# Side-chain edits in a minibinder against a Paracoccaceae response regulator

An isoleucine at the start of a helix is the most distinctive residue of the site on this target, a two-component response regulator from Paracoccaceae. With nearby isoleucines, it forms a hydrophobic patch beside an accessible β-strand edge. All structures and binding outcomes described here come from computation, and none has been measured.

Target sequence: MTFSDLSVLHVEDEIIVAIETASVLADLGFGSVRVAHTLKSAESLVLAERFDVALLDVNLGNGERTIELGIALRERGTHVIFASGYNKCELGERLQSFDFIEKPLSRSDIEEVIHDILTARMSA

Starting 80-residue binder: QPPFSRRTAERYAERLKRDEDFSEVLDRIAGEGADRISIAAEDPEELRAAFARAFRSVFPGDDRLLRLLASAAEALLERR

The predicted pose of the binder on its target:
Amino acid sequence: MTFSDLSVLHVEDEIIVAIETASVLADLGFGSVRVAHTLKSAESLVLAERFDVALLDVNLGNGERTIELGIALRERGTHVIFASGYNKCELGERLQSFDFIEKPLSRSDIEEVIHDILTARMSA
Amino acid sequence: QPPFSRRTAERYAERLKRDEDFSEVLDRIAGEGADRISIAAEDPEELRAAFARAFRSVFPGDDRLLRLLASAAEALLERR
């Protein structure tokens, strides 16, 4: 099983940042990288498609948050990673069971979390 | 700190002003993986506005680049 069979959703309101992060995900080998810069667009994608991994910025610039989206995605079997400018323990109890990256995102942080997810998937 | 160089931003602003396809902008940012990346948008104008905002946030001063970005954003809005 390779990354080329897998799809990832990335939700980030800063469009250039989102595309740069998407480039890292594509470089890792994901066969499909879907970007949404608004919660509404992300919700439409989730209704239309299934994703193996989701990398969700918790807070979008218009005050909307991706928490309920991430919970719904995980209930459907998607491996959800939240990203935020706050450390994990400040985000509340609901997010403590999710994989998490503190912003600013680095290439190595993304690579590490994704490889951990795929390793766990293969070992299970 | 800006996500890409001022020269890159100037090139993208000029292309936006010429009404070039956003897929070419994606190709330039994403490189070899661009064909596997897609951006969802409710409305193409929404996406163009997001690019305009991103450029203004990187170069907030009143300089030649900001004037080019304003022109490009205005031209994009008029196309809808």

In the starting design, that isoleucine, target I15, contacts binder I39, L47, A50 and F51, and F51 also reaches target I16 and I19. Binder residues 36 to 40 pair with the target strand through backbone hydrogen bonds to V33 and V35. Each variant is built on and compared with the parent, the best design up to that point.

## V25M+E78R

V25M+E78R greatly improves predicted binding and becomes the parent. In binder helix 2, V25 has no stable target contact, whereas the longer methionine reaches target E20 and S23. Position 78, in helix 5, stays off the interface. The binder shifts, gaining hydrogen bonds from P3 and S5 to target I15 and E14 but losing some packing on target I19. Methionine's reach plausibly helps, although neither edit is tested alone.

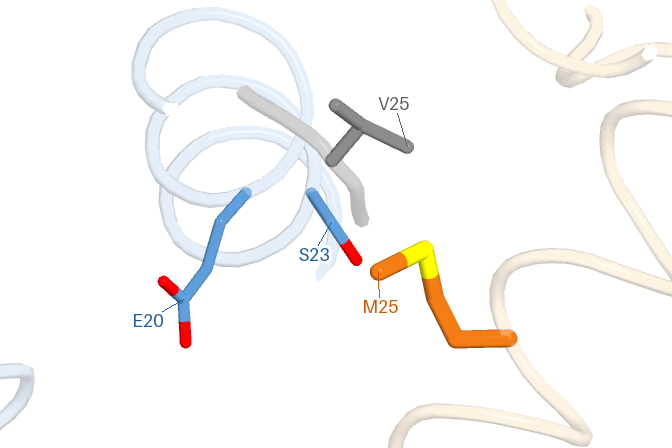
V25M beside target E20 and S23, with the old side chain gray, the new one orange and target residues blue. In every panel, a dashed line is a polar contact in that particular model; only those that persist from model to model count as bonds in the text.

## S5D+I39R

The calculation strongly disfavors S5D+I39R. In the parent, binder loop residue S5 hydrogen-bonds to target E14, and strand residue I39 rests against target V35. The variant cannot be placed reliably. Repulsion between aspartate and E14, or burial of arginine at a hydrophobic position, could be responsible.

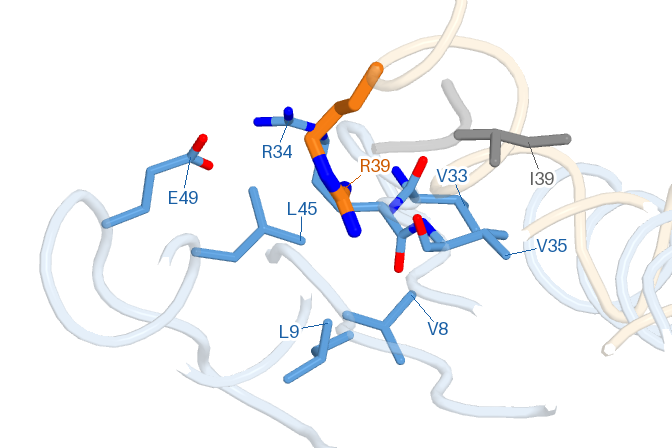
I39R overlaid on the parent's pose, near target V33, R34, V35 and L45.

## Q1Y+R80V

Predicted binding is essentially unchanged by Q1Y+R80V, so the parent is kept. At the binder's N-terminus, contact with target N62 gives way to a marginal one with T38. At the C-terminus, valine removes a positive charge near target R34 and meets target S41, S44 and L45. Binder E42 loses its hydrogen bonds to target T38 and S41, so gains and losses may cancel.

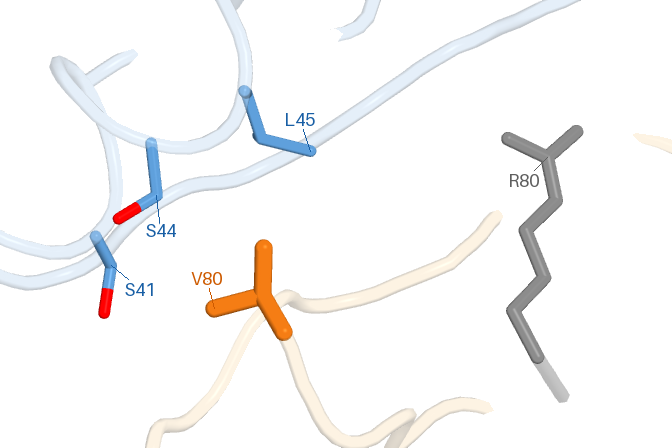
R80V with target S41, S44 and L45.

## Q1L+M25T

With Q1L+M25T, the modelled interaction gets much weaker. The binder's first residue leaves target N62, and the short threonine in helix 2 lacks methionine's contacts with target E20 and S23. The pose shifts, and binder P3, F4 and S5 lose contacts. This fits a role for a long side chain at position 25, without isolating it.

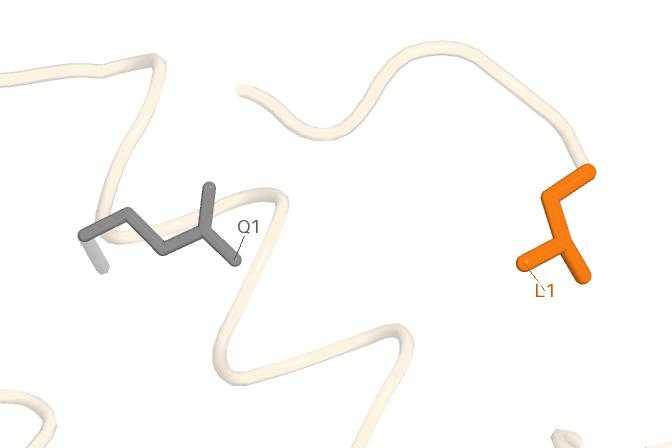
Q1L, with no target residue close enough to be drawn.

## I37R+E42D

I37R+E42D is expected to reduce affinity sharply. In the parent, binder strand residue I37 nestles among target A22, A26 and V33, while loop residue E42 hydrogen-bonds to target T38 and S41. No dependable complex emerges for the variant, possibly because the nonpolar site around I37 cannot compensate a buried charge.

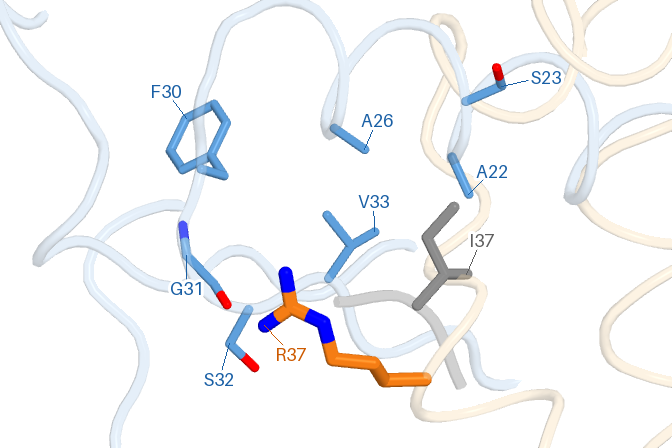
I37R overlaid on the parent's pose, near target A22, A26 and V33.

## I29T+R36Q

The predicted effect of I29T+R36Q is strongly negative. Binder I29, in helix 2, only grazes target I19, but R36, in helix 3, hydrogen-bonds to the backbone of target A26 and F30. The variant's placement is uncertain. Arginine suits the free carbonyls at a helix end, and the shorter, neutral glutamine may be a poor substitute.

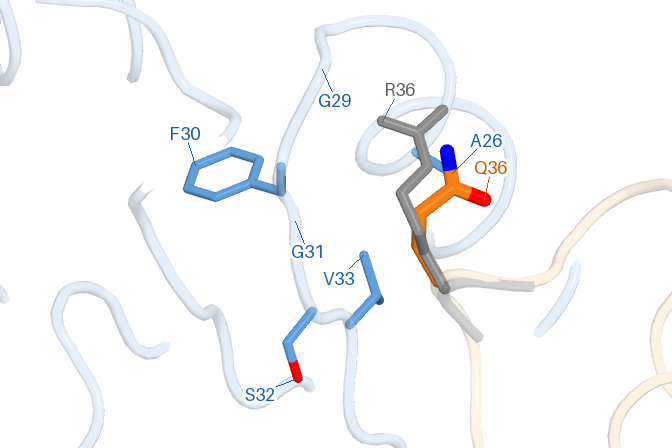
R36Q near target A26, F30, G31 and V33.

## Q1F+L26F

Q1F+L26F is disfavored by the calculation. The binder's terminal residue moves from target N62 to E20, T21 and I110, and F26 in helix 2 firms up a marginal contact with target I19. However, the pose shifts and binder P3 and S5 lose their hydrogen bonds to target I15 and E14. The added aromatic packing apparently fails to compensate.

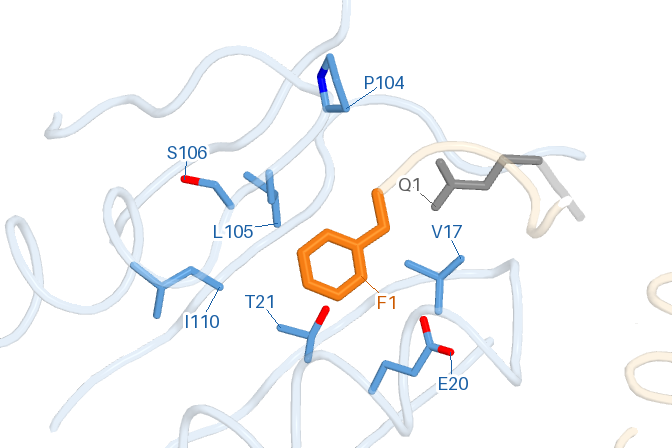
Q1F near target E20, T21 and I110.

## E42M+A73V

Predicted binding is greatly reduced by E42M+A73V. Methionine cannot reproduce the hydrogen bonds from binder E42 to target T38 and S41, and valine adds bulk in helix 5, where A73 just brushes target I19. The variant has no reliable bound structure, so the cause remains unresolved.

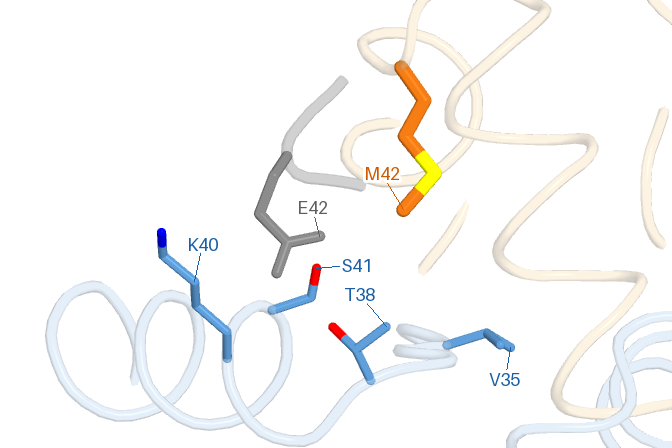
E42M overlaid on the parent's pose, near target T38, K40 and S41.

## R11N+R80M

R11N+R80M weakens the modelled interaction. Binder helix 1 loses the faint contact of R11 with target V17, and the terminal methionine removes the like charge near target R34 without finding a partner. Binder E42 trades hydrogen bonds to target T38 and S41 for a salt bridge with K40. These changes do not clearly explain the result.

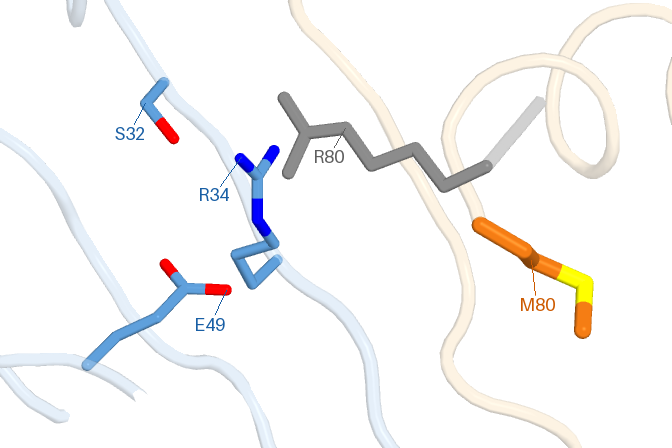
R80M with target S32, R34 and E49.

## R15L+V58F

R15L+V58F is expected to enhance affinity and is carried forward. Leucine removes a salt bridge between binder helix 1 and target E20, and neither L15 nor F58, in helix 4, steadily contacts the target. The pose shifts: binder P3, F4 and Y12 gain packing against target E14, V17 and I19, respectively, while the P3 and S5 hydrogen bonds disappear. The benefit seems indirect, perhaps arising from repacking within the binder.

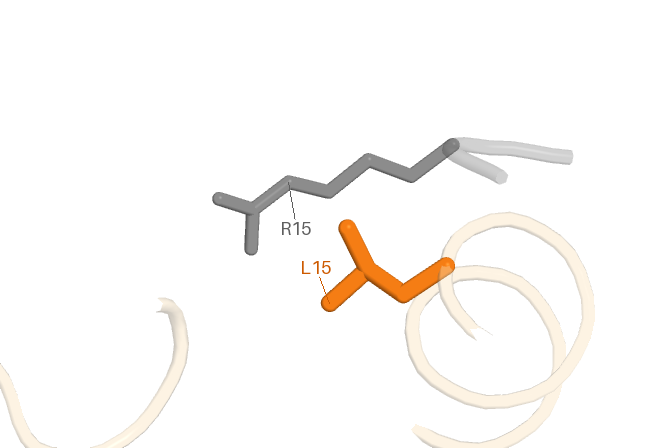
R15L, with no target residue near enough to appear.

## L15R+E24R

L15R+E24R has a large negative predicted effect. The restored arginine does not recover its salt bridge, and position 24, in binder helix 2, has no stable contact before or after. Binder P3, Y12 and A30 lose packing on target E14, I19 and S23, suggesting that the edits disturb how the binder presents these residues.

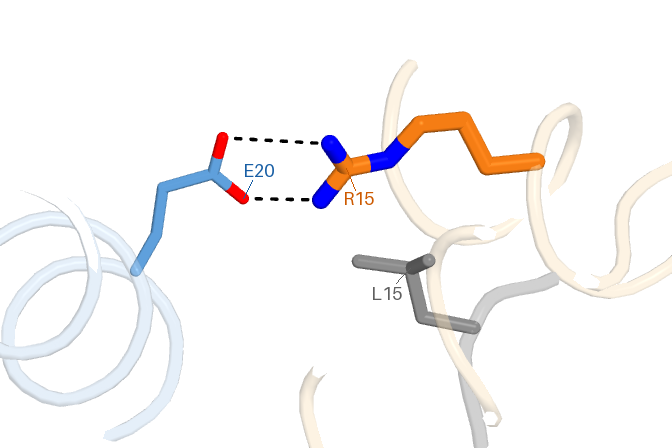
L15R with target E20.

## A30T+R36K

The modelled interaction becomes much weaker with A30T+R36K. Binder A30, in helix 2, sits against target S23, whereas threonine only skims I19 and S23. Binder K36 keeps the backbone pairing with target V33 but lacks arginine's hydrogen bonds to the backbone of A26 and F30. Positive charge alone may be insufficient here, though A30T could also contribute.

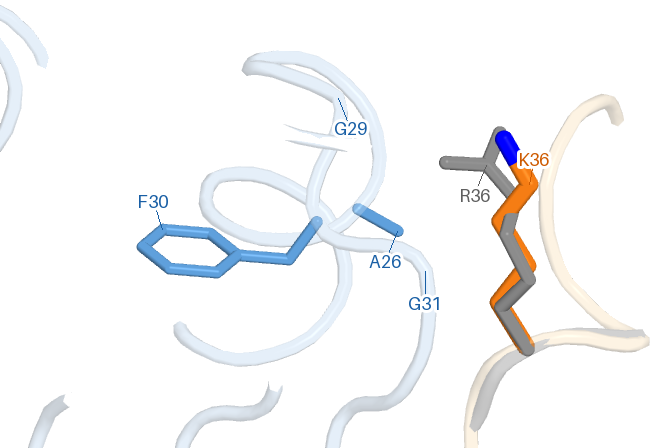
R36K with target A26, G29, F30 and G31.

## F4Y+A40T

F4Y+A40T is heavily disfavored by the calculation. In the binder's N-terminal loop, F4 covers target E14, I16 and V17, while tyrosine holds no lasting contact. Binder Y12 also disengages from target E20. Just past the binder strand, T40 preserves alanine's contacts with target V35 and L45, so the added hydroxyl at position 4 is the likelier cause.

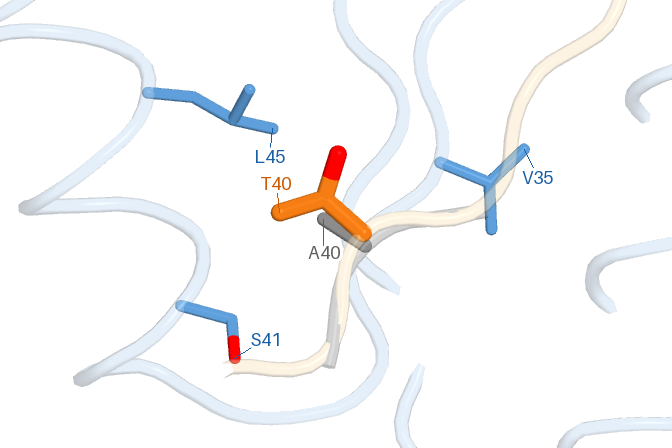
A40T with target V35, S41 and L45.

## Y12F+E42D

Y12F+E42D reduces predicted binding. In binder helix 1, phenylalanine stays against target I16 and I19 but loses tyrosine's packing and hydrogen bond with E20. The shorter D42 loosens the contact with target K40, and binder F4 slides from target I16 and V17 to E20 and V24. The Y12 hydroxyl may help hold this region in place.

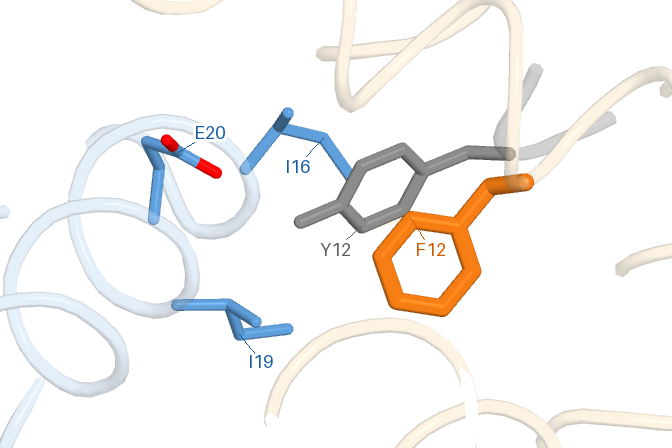
Y12F with target I16, I19 and E20.

## E42P+S57R

The calculation favors E42P+S57R, which becomes the parent. In binder helix 4, S57 has no stable partner, whereas arginine forms a salt bridge with target E14. Proline gives up the loop's packing on target K40 and only grazes S41, while binder E46 gains contact with target H37. The charge pair is a plausible source of the gain, although a stiffer loop may also help.

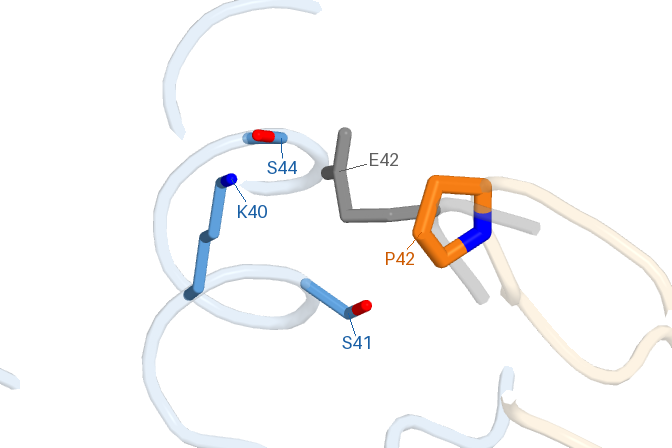
E42P with target K40, S41 and S44.

## A54G+F55H

A large drop in affinity is expected for A54G+F55H. Both positions lie in binder helix 4, facing target I16. Glycine removes the methyl group that contacts it, and histidine remains as peripheral as phenylalanine. The pose shifts, costing binder P3, F4 and T8 some packing. Lost nonpolar contact and a less stable helix are both possible causes.

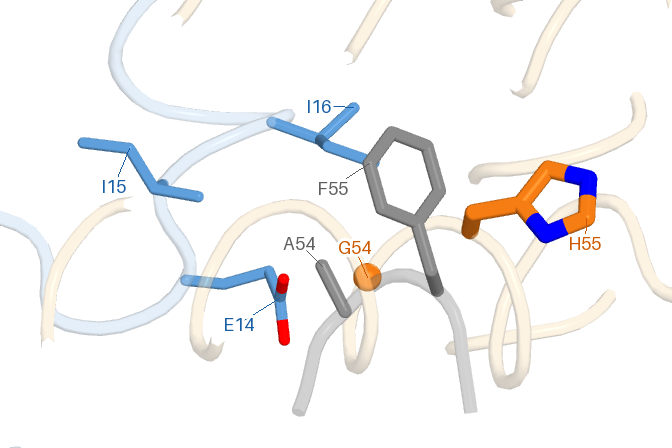
A54G+F55H with target E14, I15 and I16.

## D21G+F51V

For D21G+F51V, predicted binding is much reduced. Binder F51 reaches from helix 4 to target I15 and I19, but the smaller valine scarcely meets I15. Loop position 21 remains off the interface, and binder F4, T8 and Y12 lose contacts. An underfilled hydrophobic patch is the simplest inference.

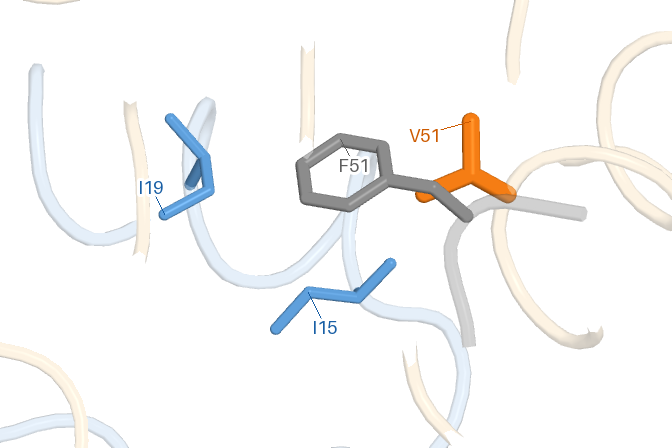
F51V with target I15 and I19.

## A40E+A54G

The predicted effect of A40E+A54G is negative. Binder A40 pairs with the backbone of target V35 and lies against L45; glutamate loses both interactions and merely brushes target H37. G54 again loosens the contact with target I16, and binder F4 moves toward target E20. Either edit could account for the decline.

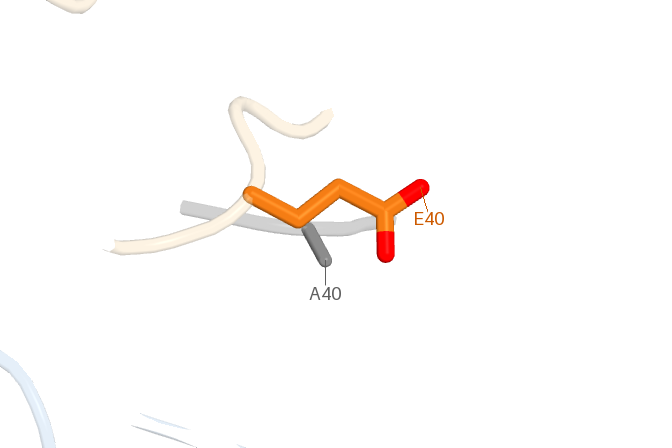
A40E, with no target residue within drawing distance.

## I29L+R57H

I29L+R57H makes the modelled interaction far weaker. In the parent, binder I29 lies loosely beside target I19, E20 and S23, and R57 pairs with target E14. The variant yields no trustworthy pose. Histidine, shorter and mostly neutral, is unlikely to sustain the salt bridge, but altered packing of helix 2 cannot be excluded.

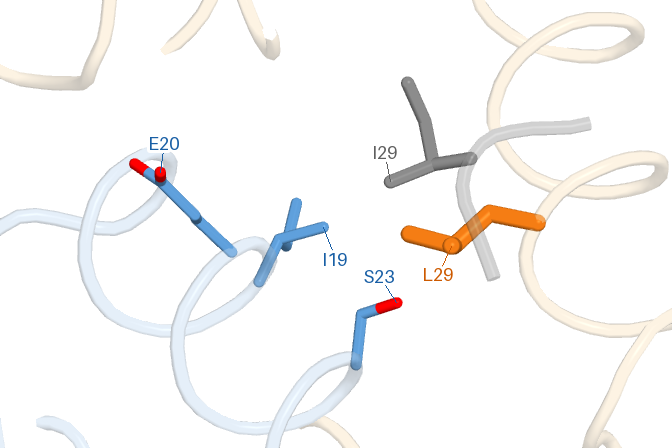
I29L with target I19, E20 and S23.

## The final design and the target's preferences

The best design carries V25M+E78R, R15L+V58F and E42P+S57R. Its predicted binding is greatly improved over the start, and its interface is modelled with confidence.

Final sequence: QPPFSRRTAERYAELLKRDEDFSEMLDRIAGEGADRISIAAPDPEELRAAFARAFRRFFPGDDRLLRLLASAAEALLRRR

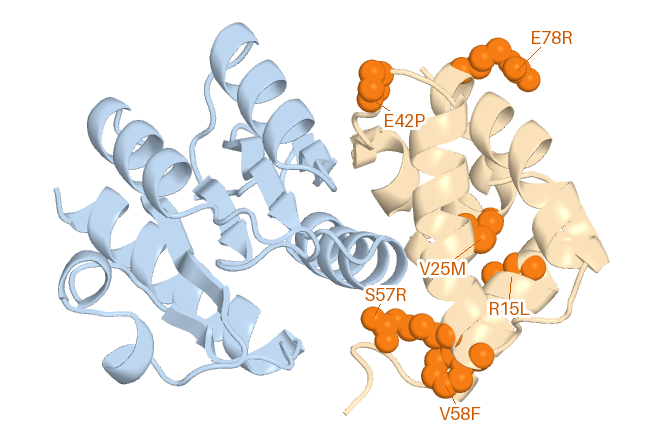
The final complex, with the target pale blue, the binder pale orange and side chains that differ from the start as orange spheres.

The predictions favor a binder that pairs with the target strand at V33 and V35 while covering the neighboring helix. Because the edits come in pairs, preferences at single positions are inferences. Along the pairing segment, they point to arginine at binder position 36 for the backbone of target A26 and F30, hydrophobic side chains at 37 and 39, and a small residue at 40. Binder S38 supplies backbone pairing and a hydrogen bond to target R34.

Over target I15, I16, V17 and I19, the favored surface combines the binder's aromatic F4, Y12 and F51 with L47, A50 and A54. The flanking acids take polar partners: binder R57 for target E14, and the Y12 hydroxyl for target E20. Binder L15, M25 and F58 accompany predicted gains without being steady contacts in the final complex, so they may support it indirectly.

The predictions argue against charged side chains at binder positions 37, 39 and 40, replacement of R36 or R57, smaller residues at 51 and 54, and adding a hydroxyl at position 4 or removing the one at 12.